# Designing a minibinder for an HxlR-type helix-turn-helix protein

A tryptophan projects from a helix of our target, an HTH hxlR-type domain-containing protein from Archangiaceae. The site around it takes in a serine-glycine-proline-lysine loop and another helix bearing glutamines, a leucine and an arginine. The starting design is a helical minibinder of 88 residues.

Target sequence: MRKTSSTNFKNERALDESCPLAYAIRLIGHRWKPHLLWDLFSGPKRFSELKARTEGISERMLASQLKQLEVDGLVEKLPLRPGARVAKYRISQAGQQLQPLLLELARWGQKHRVARRDRGK

Starting binder: MDYEKMTIKELFEELMELMKRRDPGLSGRMGQMFSSIENNILEGGDSETAIQALKNMLKVFPPEMQEVLRVLIKKAKKFAEEKEKEAQ

Backbone model:
């Protein structure tokens, strides 16, 4: 979490309050957050499962990203059940609504990336 | 193709085949998602979340894939309901 006294932080908060798109991009715009959400759209996963599915992420970064997603209401940490060793993370109702948007964004990104490569030939 | 006669596993295979033809650049990531959804439905995971993921795909997939998805959602809901009755 950024310090609240930063000029940069204050400017970001003001834009968020006036622009829903800017708000949404801030919530998911970190490198690993879209990938973590993607993995959780299909069902709950343990921390170790998310780590194994996310190439290049450290345990510290994964914990930070999951906590931020939880604070922002997009992911929930499931309570331990009797007999369970570890908690699972689950997509929230609000987070689930991002799935069709992220799918379309991924399709756009793939098409745009391919088109730029072809024009460079 | 008579999707109503296909198993849930066969329907996921059909979805994957259609995905490879339409969006081959996304097929790896979608295949991993389809496998996770299938496991949550068939192996007793969070079937509610898995079925919602299929419903969300229905909103954005093209018509040829929507027909497969509708049958798949119907069968998955029936399978989940039968598992719920067995647990009661």
């Amino acid at each position: 979490m950024r310090k609240t006294s930063s000029t940069n932080f204050k400017n970001e908060r003001a834009l968020d309050e006036s622009c829903p798109l800017a708000y949404a991009i801030r919530l998911i715009g970190h490198r690993w957050k879209p990938h973590l959400l993607w993995d959780l759209f299909s069902g709950p996963k343990r921390f170790s499962e998310l780590k194994a599915r996310t190439e290049g992420i450290s345990e510290r970064m994964l914990a930070s990203q999951l906590k931020q997603l939880e604070v922002d209401g997009l992911v929930e940490k499931l309570p331990l059940r009797p007999g369970a060793r570890v908690a699972k993370y689950r997509i929230s109702q609000a987070g689930q609504q991002l799935q069709p948007l992220l799918l379309e964004l991924a399709r756009w990104g793939q098409k745009h990336r391919v088109a730029r490569r072809d024009r460079g030939k | 193709m008579d999707y109503e006669k296909m198993t849930i596993k066969e329907l996921f295979e059909e979805l994957m085949e259609l995905m490879k033809r339409r969006d081959p650049g996304l097929s790896g990531r979608m295949g991993q998602m389809f496998s996770s959804i299938e496991n949550n439905i068939l192996e007793g995971g969070d079937s509610e979340t898995a079925i919602q993921a299929l419903k969300n795909m229905l909103k954005v997939f093209p018509p040829e894939m929507q027909e497969v998805l509708r049958v798949l959602i119907k069968k998955a809901k029936k399978f989940a309901e039968e598992k719920e009755k067995e647990a009661q």

All structures and binding effects described here are computed, and none has been measured.

At the outset, the binder's second helix covers target W38 and F41 and reaches the loop at target S42. Its third helix runs along target Q96, Q99, P100 and L103, while binder D23 pairs with target R107. Swaps always refer to the binder. Each variant is built on, and compared with, the best design so far, called the current lead.

## D23Y/S36Y

What happens when two small polar residues become tyrosines? The variant scores far below the starting design and is set aside. Binder D23, in a loop, forms a salt bridge with target R107, and binder S36, in the second helix, hydrogen-bonds to target S42. The tyrosine variant has no reliable placement on the target, so its contacts are unknown. Lost charge at 23 or added bulk at 36 could be responsible.

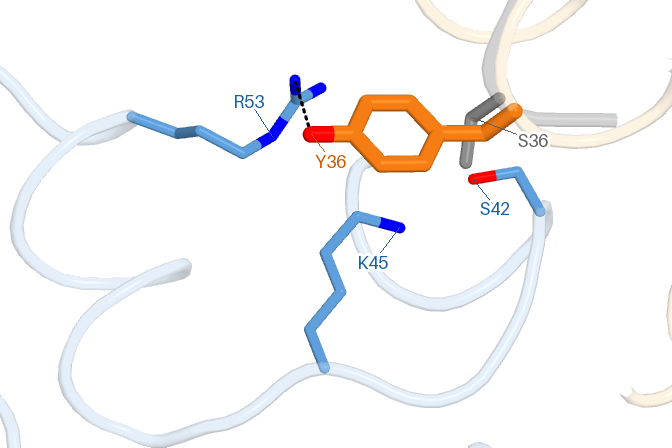
S36Y beside target S42, K45 and R53, with the old side chain gray, the new one orange and target residues blue. Only one of the repeated predictions is pictured each time, with dashes for its possible hydrogen bonds; a bond that most other predictions lack is treated as absent in the text.

## D46R/A50F/V60M

How does the binder fare with three larger side chains? The predicted effect is strongly negative, and the starting design remains the current lead. In it, binder loop residue D46 rests against target P44. In the third helix, A50 grazes target S42 and V60 nestles among target P100, L103 and E104. The variant fails to settle into a dependable binding mode. Crowding is a plausible cause, but no single swap can be blamed.

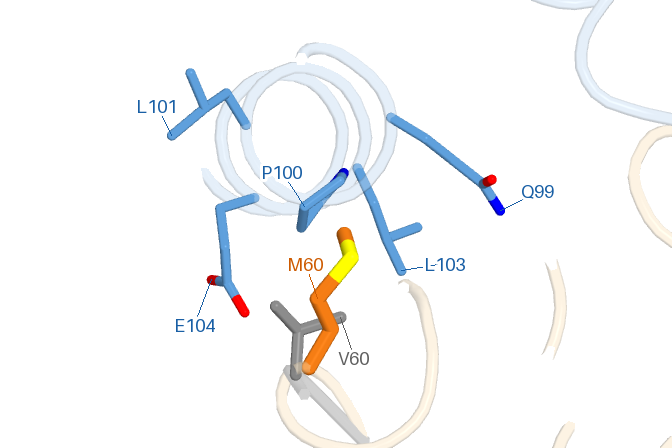
V60M, overlaid on the earlier design's pose, with target Q99, P100, L103 and E104.

## S36D/F61M

What do an aspartate at 36 and a methionine at 61 bring? The pair is computed to be favorable and becomes the current lead. Binder D36 retains the serine's hydrogen bond to target S42 and adds salt bridges to target K45 and R53, a natural role for a carboxylate beside basic residues. In a binder loop, flexible M61 lies against target L103, which the phenylalanine only skimmed. Either change may contribute to the gain.

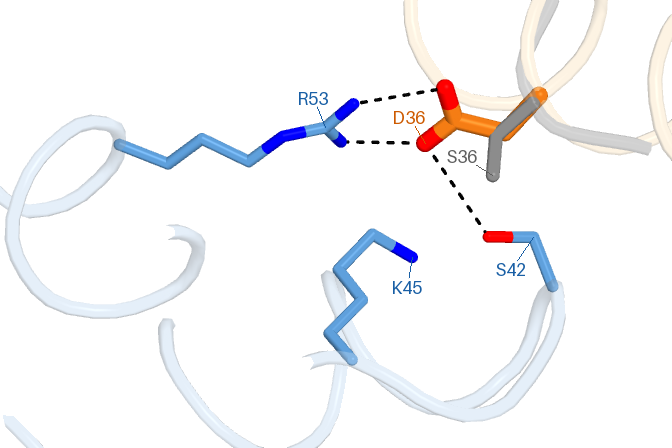
S36D with target S42, K45 and R53.

## D23E

Does one extra methylene matter? The predicted effect is positive, and E23 joins the current lead. Both acids form a salt bridge with target R107, but the glutamate also lies against the arginine. Its longer chain probably adds surface contact while preserving the charge pairing. Because this swap comes alone, the improvement belongs to it.

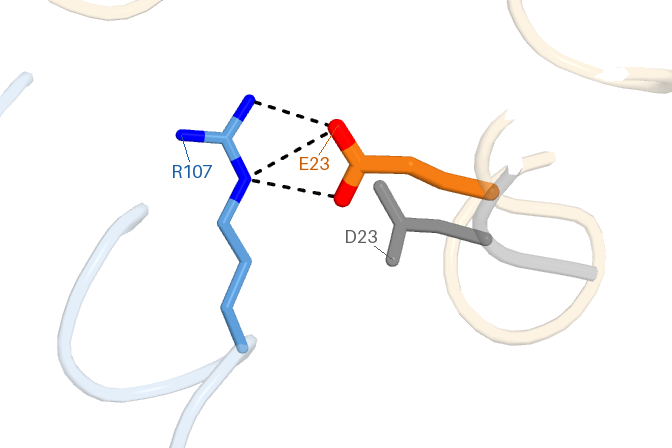
D23E with target R107.

## L26Q/M33I/T49W

Can the interface take a glutamine, an isoleucine and a tryptophan together? This variant scores far below the current lead and is dropped. In the lead's second helix, L26 meets target A106 and R107, and M33 covers target W38 and F41. T49, in the third helix, sits against target G43. No trustworthy complex emerges for the variant. Added polarity at 26, branching at 33 or a large ring close to the target's backbone could each disturb the fit.

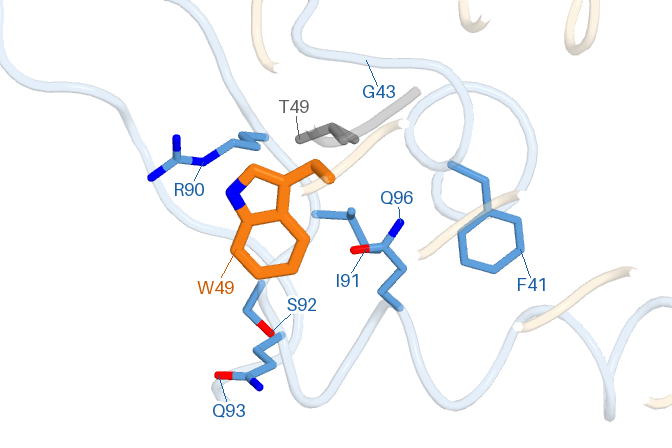
T49W with target F41, G43, R90, I91 and Q96.

## A50L/N56S

What follows when one third-helix residue grows and another shrinks? The combination is computed to be unfavorable, so the current lead stays. Binder L50 makes fuller contact with target S42 than alanine does. However, binder N56 hydrogen-bonds to target Q99 and the backbone of Q96, and touches P100, whereas serine merely rests against Q99.

Binder M30 gains contact with target L103, but binder D46, T49 and Q52 lose their respective target partners P44, G43 and Q96. This suggests that the third helix shifts, whether pushed by the leucine or released by the serine.

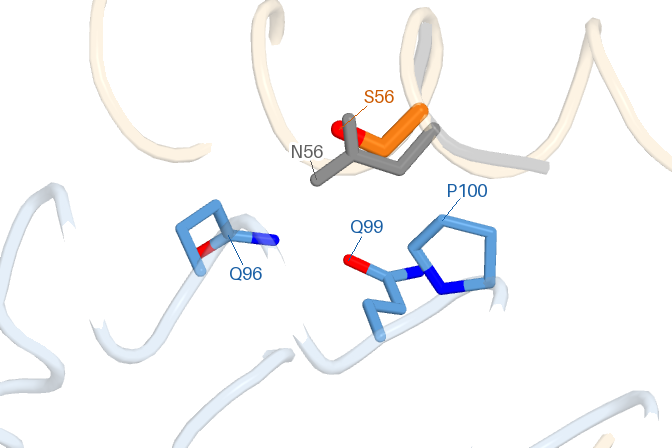
N56S with target Q96, Q99 and P100.

## D36M/M57L

How does a methionine at 36 perform alongside a leucine at 57? The variant scores below the current lead and is not kept. Binder M36 still reaches target S42, K45 and R53, but without the aspartate's hydrogen bond or salt bridges. In the third helix, L57 brushes target Q99 as the methionine did, and now L103 too. The lost polar interactions are the likelier explanation, although the swaps are not tested separately.

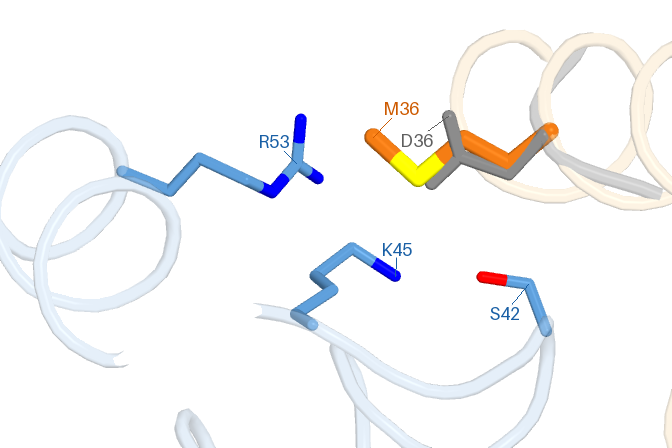
D36M with target S42, K45 and R53.

## D46G

What is the side chain at 46 worth? The predicted effect of removing it is about neutral, and the current lead keeps D46. The aspartate leans on target P44, while glycine hardly reaches it. This loop contact appears to contribute little.

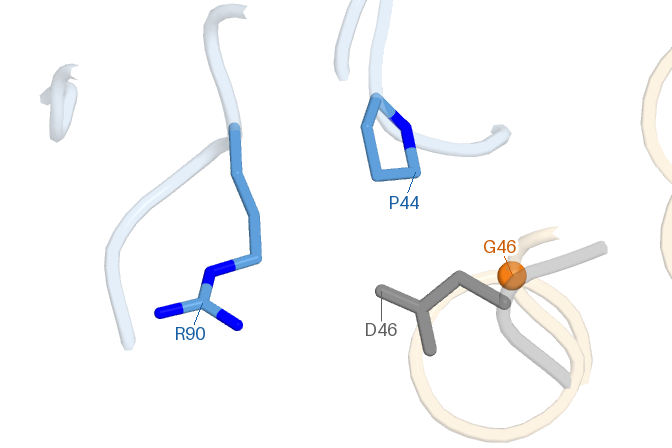
D46G with target P44 and R90.

## R22H/N40M/M57L

What comes of one swap in each of three helices? This variant scores above the current lead and replaces it, carrying all three forward. Binder N40, in the second helix, hydrogen-bonds to the backbone of target S42. Methionine gives up that bond and lies across target G43 and P44, where the proline ring offers a nonpolar surface. Binder D36 also loses its hydrogen bond to target S42.

In the first helix, neither R22 in the outgoing lead nor H22 holds a steady target contact, and L57 again only brushes target Q99 and L103. M40 is the most visible change, but its share of the gain is an inference.

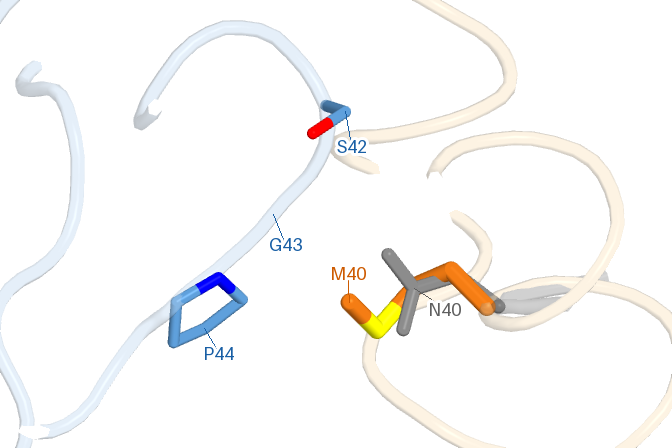
N40M with target S42, G43 and P44.

## R29P

What does a proline do at this point in the second helix? The variant scores about level with the current lead, which keeps R29. The arginine hydrogen-bonds to target H35 and lies against target W38, and proline preserves only the tryptophan contact. The hydrogen bond therefore seems dispensable. Proline often disrupts helices, and may be tolerated here because it sits near the start of one.

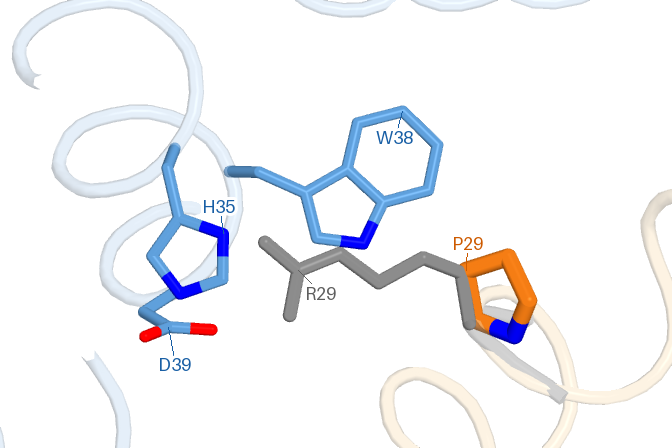
R29P with target H35, W38 and D39.

## N39R/E43G

Do two other second-helix positions influence the result? The pair is computed to make little difference and is not adopted. Neither binder N39 nor binder E43 has a lasting target contact, and the new glycine makes none. Binder R39 comes near the like charge of target R53 with no evident net penalty, perhaps because a long, flexible side chain can turn toward solvent.

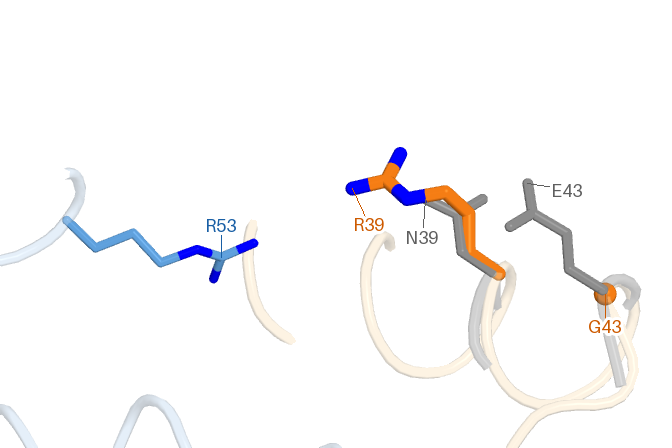
N39R/E43G with target R53.

## M40F/A50N

How do phenylalanine and asparagine suit the target's loop? The predicted effect is strongly negative, leaving the current lead in place. Binder F40 contacts target S42 and G43 but misses P44, which methionine reaches. Binder N50 only skims target S42 and G43.

Binder D36 moves against target S42 and regains its hydrogen bond, yet binder T49 loses target G43 and binder V60 loses target E104. A rigid ring at 40 or extra bulk at 50 may change how the binder sits.

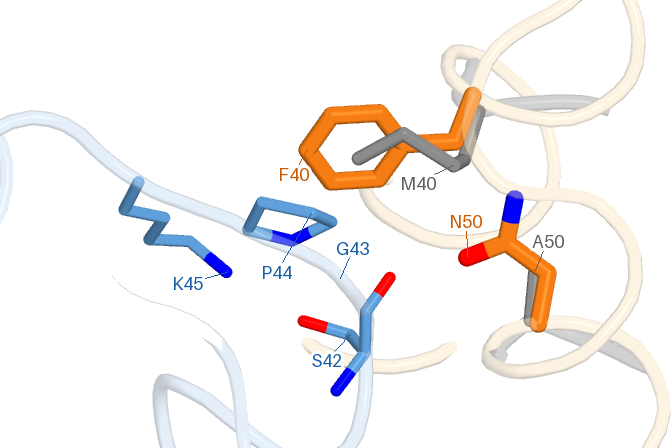
M40F/A50N with target S42, G43, P44 and K45.

## E23D/L26V/Q52K

What is the effect of shortening residues 23 and 26 while making 52 a lysine? The set is computed to be strongly unfavorable and is discarded. Binder D23 keeps both the salt bridge and the close contact with target R107. Binder V26 touches target L103 as well as A106 and R107, and K52, in the third helix, still meets target Q96.

Elsewhere, binder R29 loses its bond to target H35, while binder M30, M33 and D36 gain interactions with target L103, Q99 and S42, respectively. These contacts do not explain so large a drop, though E23D does reverse a swap that was favorable alone.

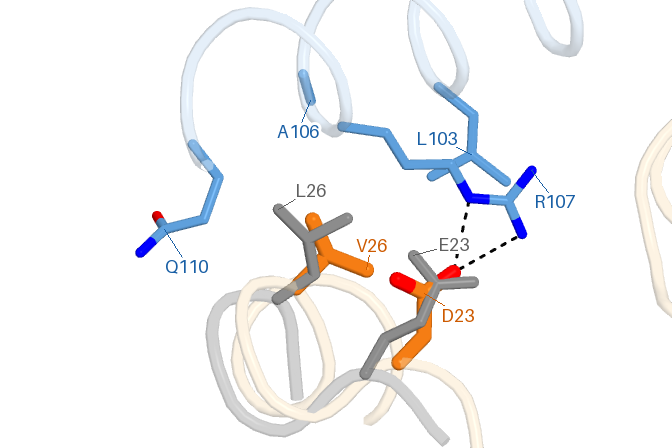
E23D/L26V with target L103, A106, R107 and Q110.

## D36S/N56F

What if serine returns to 36 and phenylalanine enters at 56? The variant scores far below the current lead and goes no further. Its position on the target is too uncertain for contacts to be read. Serine cannot make binder D36's salt bridges to target K45 and R53, and phenylalanine cannot make binder N56's side-chain hydrogen bonds around target Q96 and Q99. The starting design docks with S36, which casts suspicion on F56 or on the combination.

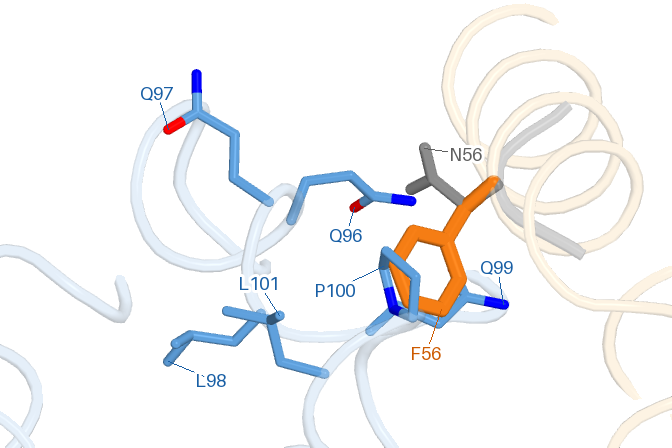
N56F, overlaid on the earlier design's pose, with target Q96, Q99 and P100.

## L26E/R29N/L57I

Can another acid near target R107 help, together with swaps at 29 and 57? The predicted effect is negative, and the current lead stands. Binder E26 touches R107 without forming a salt bridge and loses the leucine's contact with target A106. Binder N29 keeps target W38 but not the bond to H35, while I57 remains as marginal as L57.

Binder M30 picks up target L103, and the backbone hydrogen bond linking binder A53 with target Q99 disappears. Since R29P loses the H35 bond at little cost, a charge in place of nonpolar L26 is the stronger suspect.

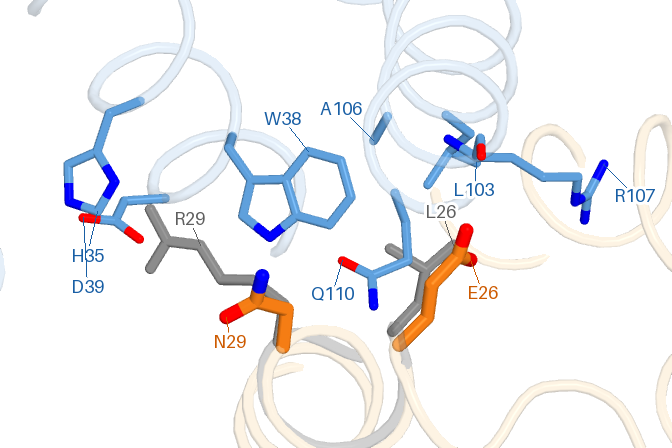
L26E/R29N with target H35, W38, A106 and R107.

## R29T/M33W/N56E

How does a tryptophan facing the target's own fare, with threonine at 29 and glutamate at 56? The variant is computed to be highly unfavorable and is rejected. Binder T29 keeps only the contact with target W38. Binder W33 touches target W38, S42 and Q99 but loses F41. Binder E56 rests against target Q99 without the asparagine's hydrogen bonds or its contact with P100.

Binder D36 closes on target S42 and hydrogen-bonds to it, while binder T49 leaves target G43. The bulky indole and the lost bonds at 56 are both plausible causes.

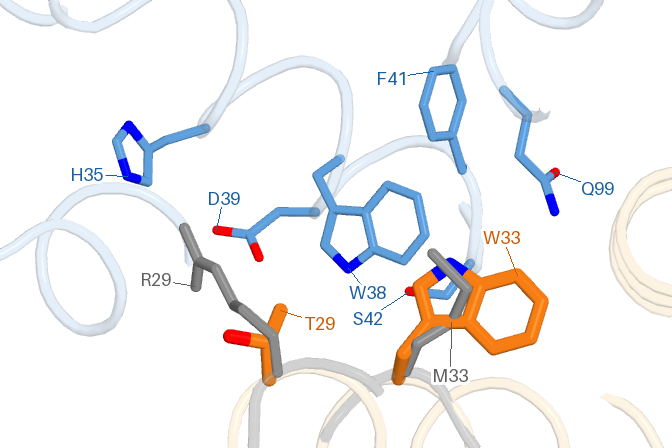
R29T/M33W with target H35, W38, F41, S42 and Q99.

## The resulting design

The best design carries R22H/D23E/S36D/N40M/M57L/F61M. It scores far above the starting design, and its interface is predicted with confidence.

Final binder: MDYEKMTIKELFEELMELMKRHEPGLSGRMGQMFSDIENMILEGGDSETAIQALKNLLKVMPPEMQEVLRVLIKKAKKFAEEKEKEAQ

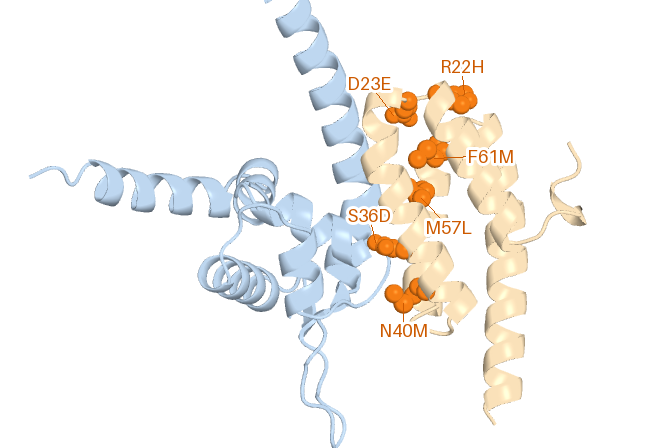
The whole final complex, with the target pale blue, the binder pale orange and side chains that differ from the start as orange spheres.

## What this target wants from a binder

The predictions favor acids facing the target's basic residues: glutamate at binder 23 for target R107, and aspartate at binder 36 for target K45 and R53. Only the preference at 23 rests on an isolated swap.

They also favor aliphatic side chains of moderate size. Binder L26 serves target A106 and R107, M30 and M33 cover target W38, with M33 reaching F41, and M40 spans target G43 and P44. Binder V60 fits among target P100, L103 and E104. At binder 56, asparagine supplies hydrogen bonds to target Q96 and Q99, and every variant replacing it scores lower, though always with other swaps present.

Binder positions 29, 39, 43 and 46 appear tolerant of the swaps tried. On the evidence of combined swaps, the predictions argue against new aromatic bulk at binder 33, 36, 40, 49 or 56, against enlarging A50, against making L26 shorter or polar, and against removing the charge at 23 or 36.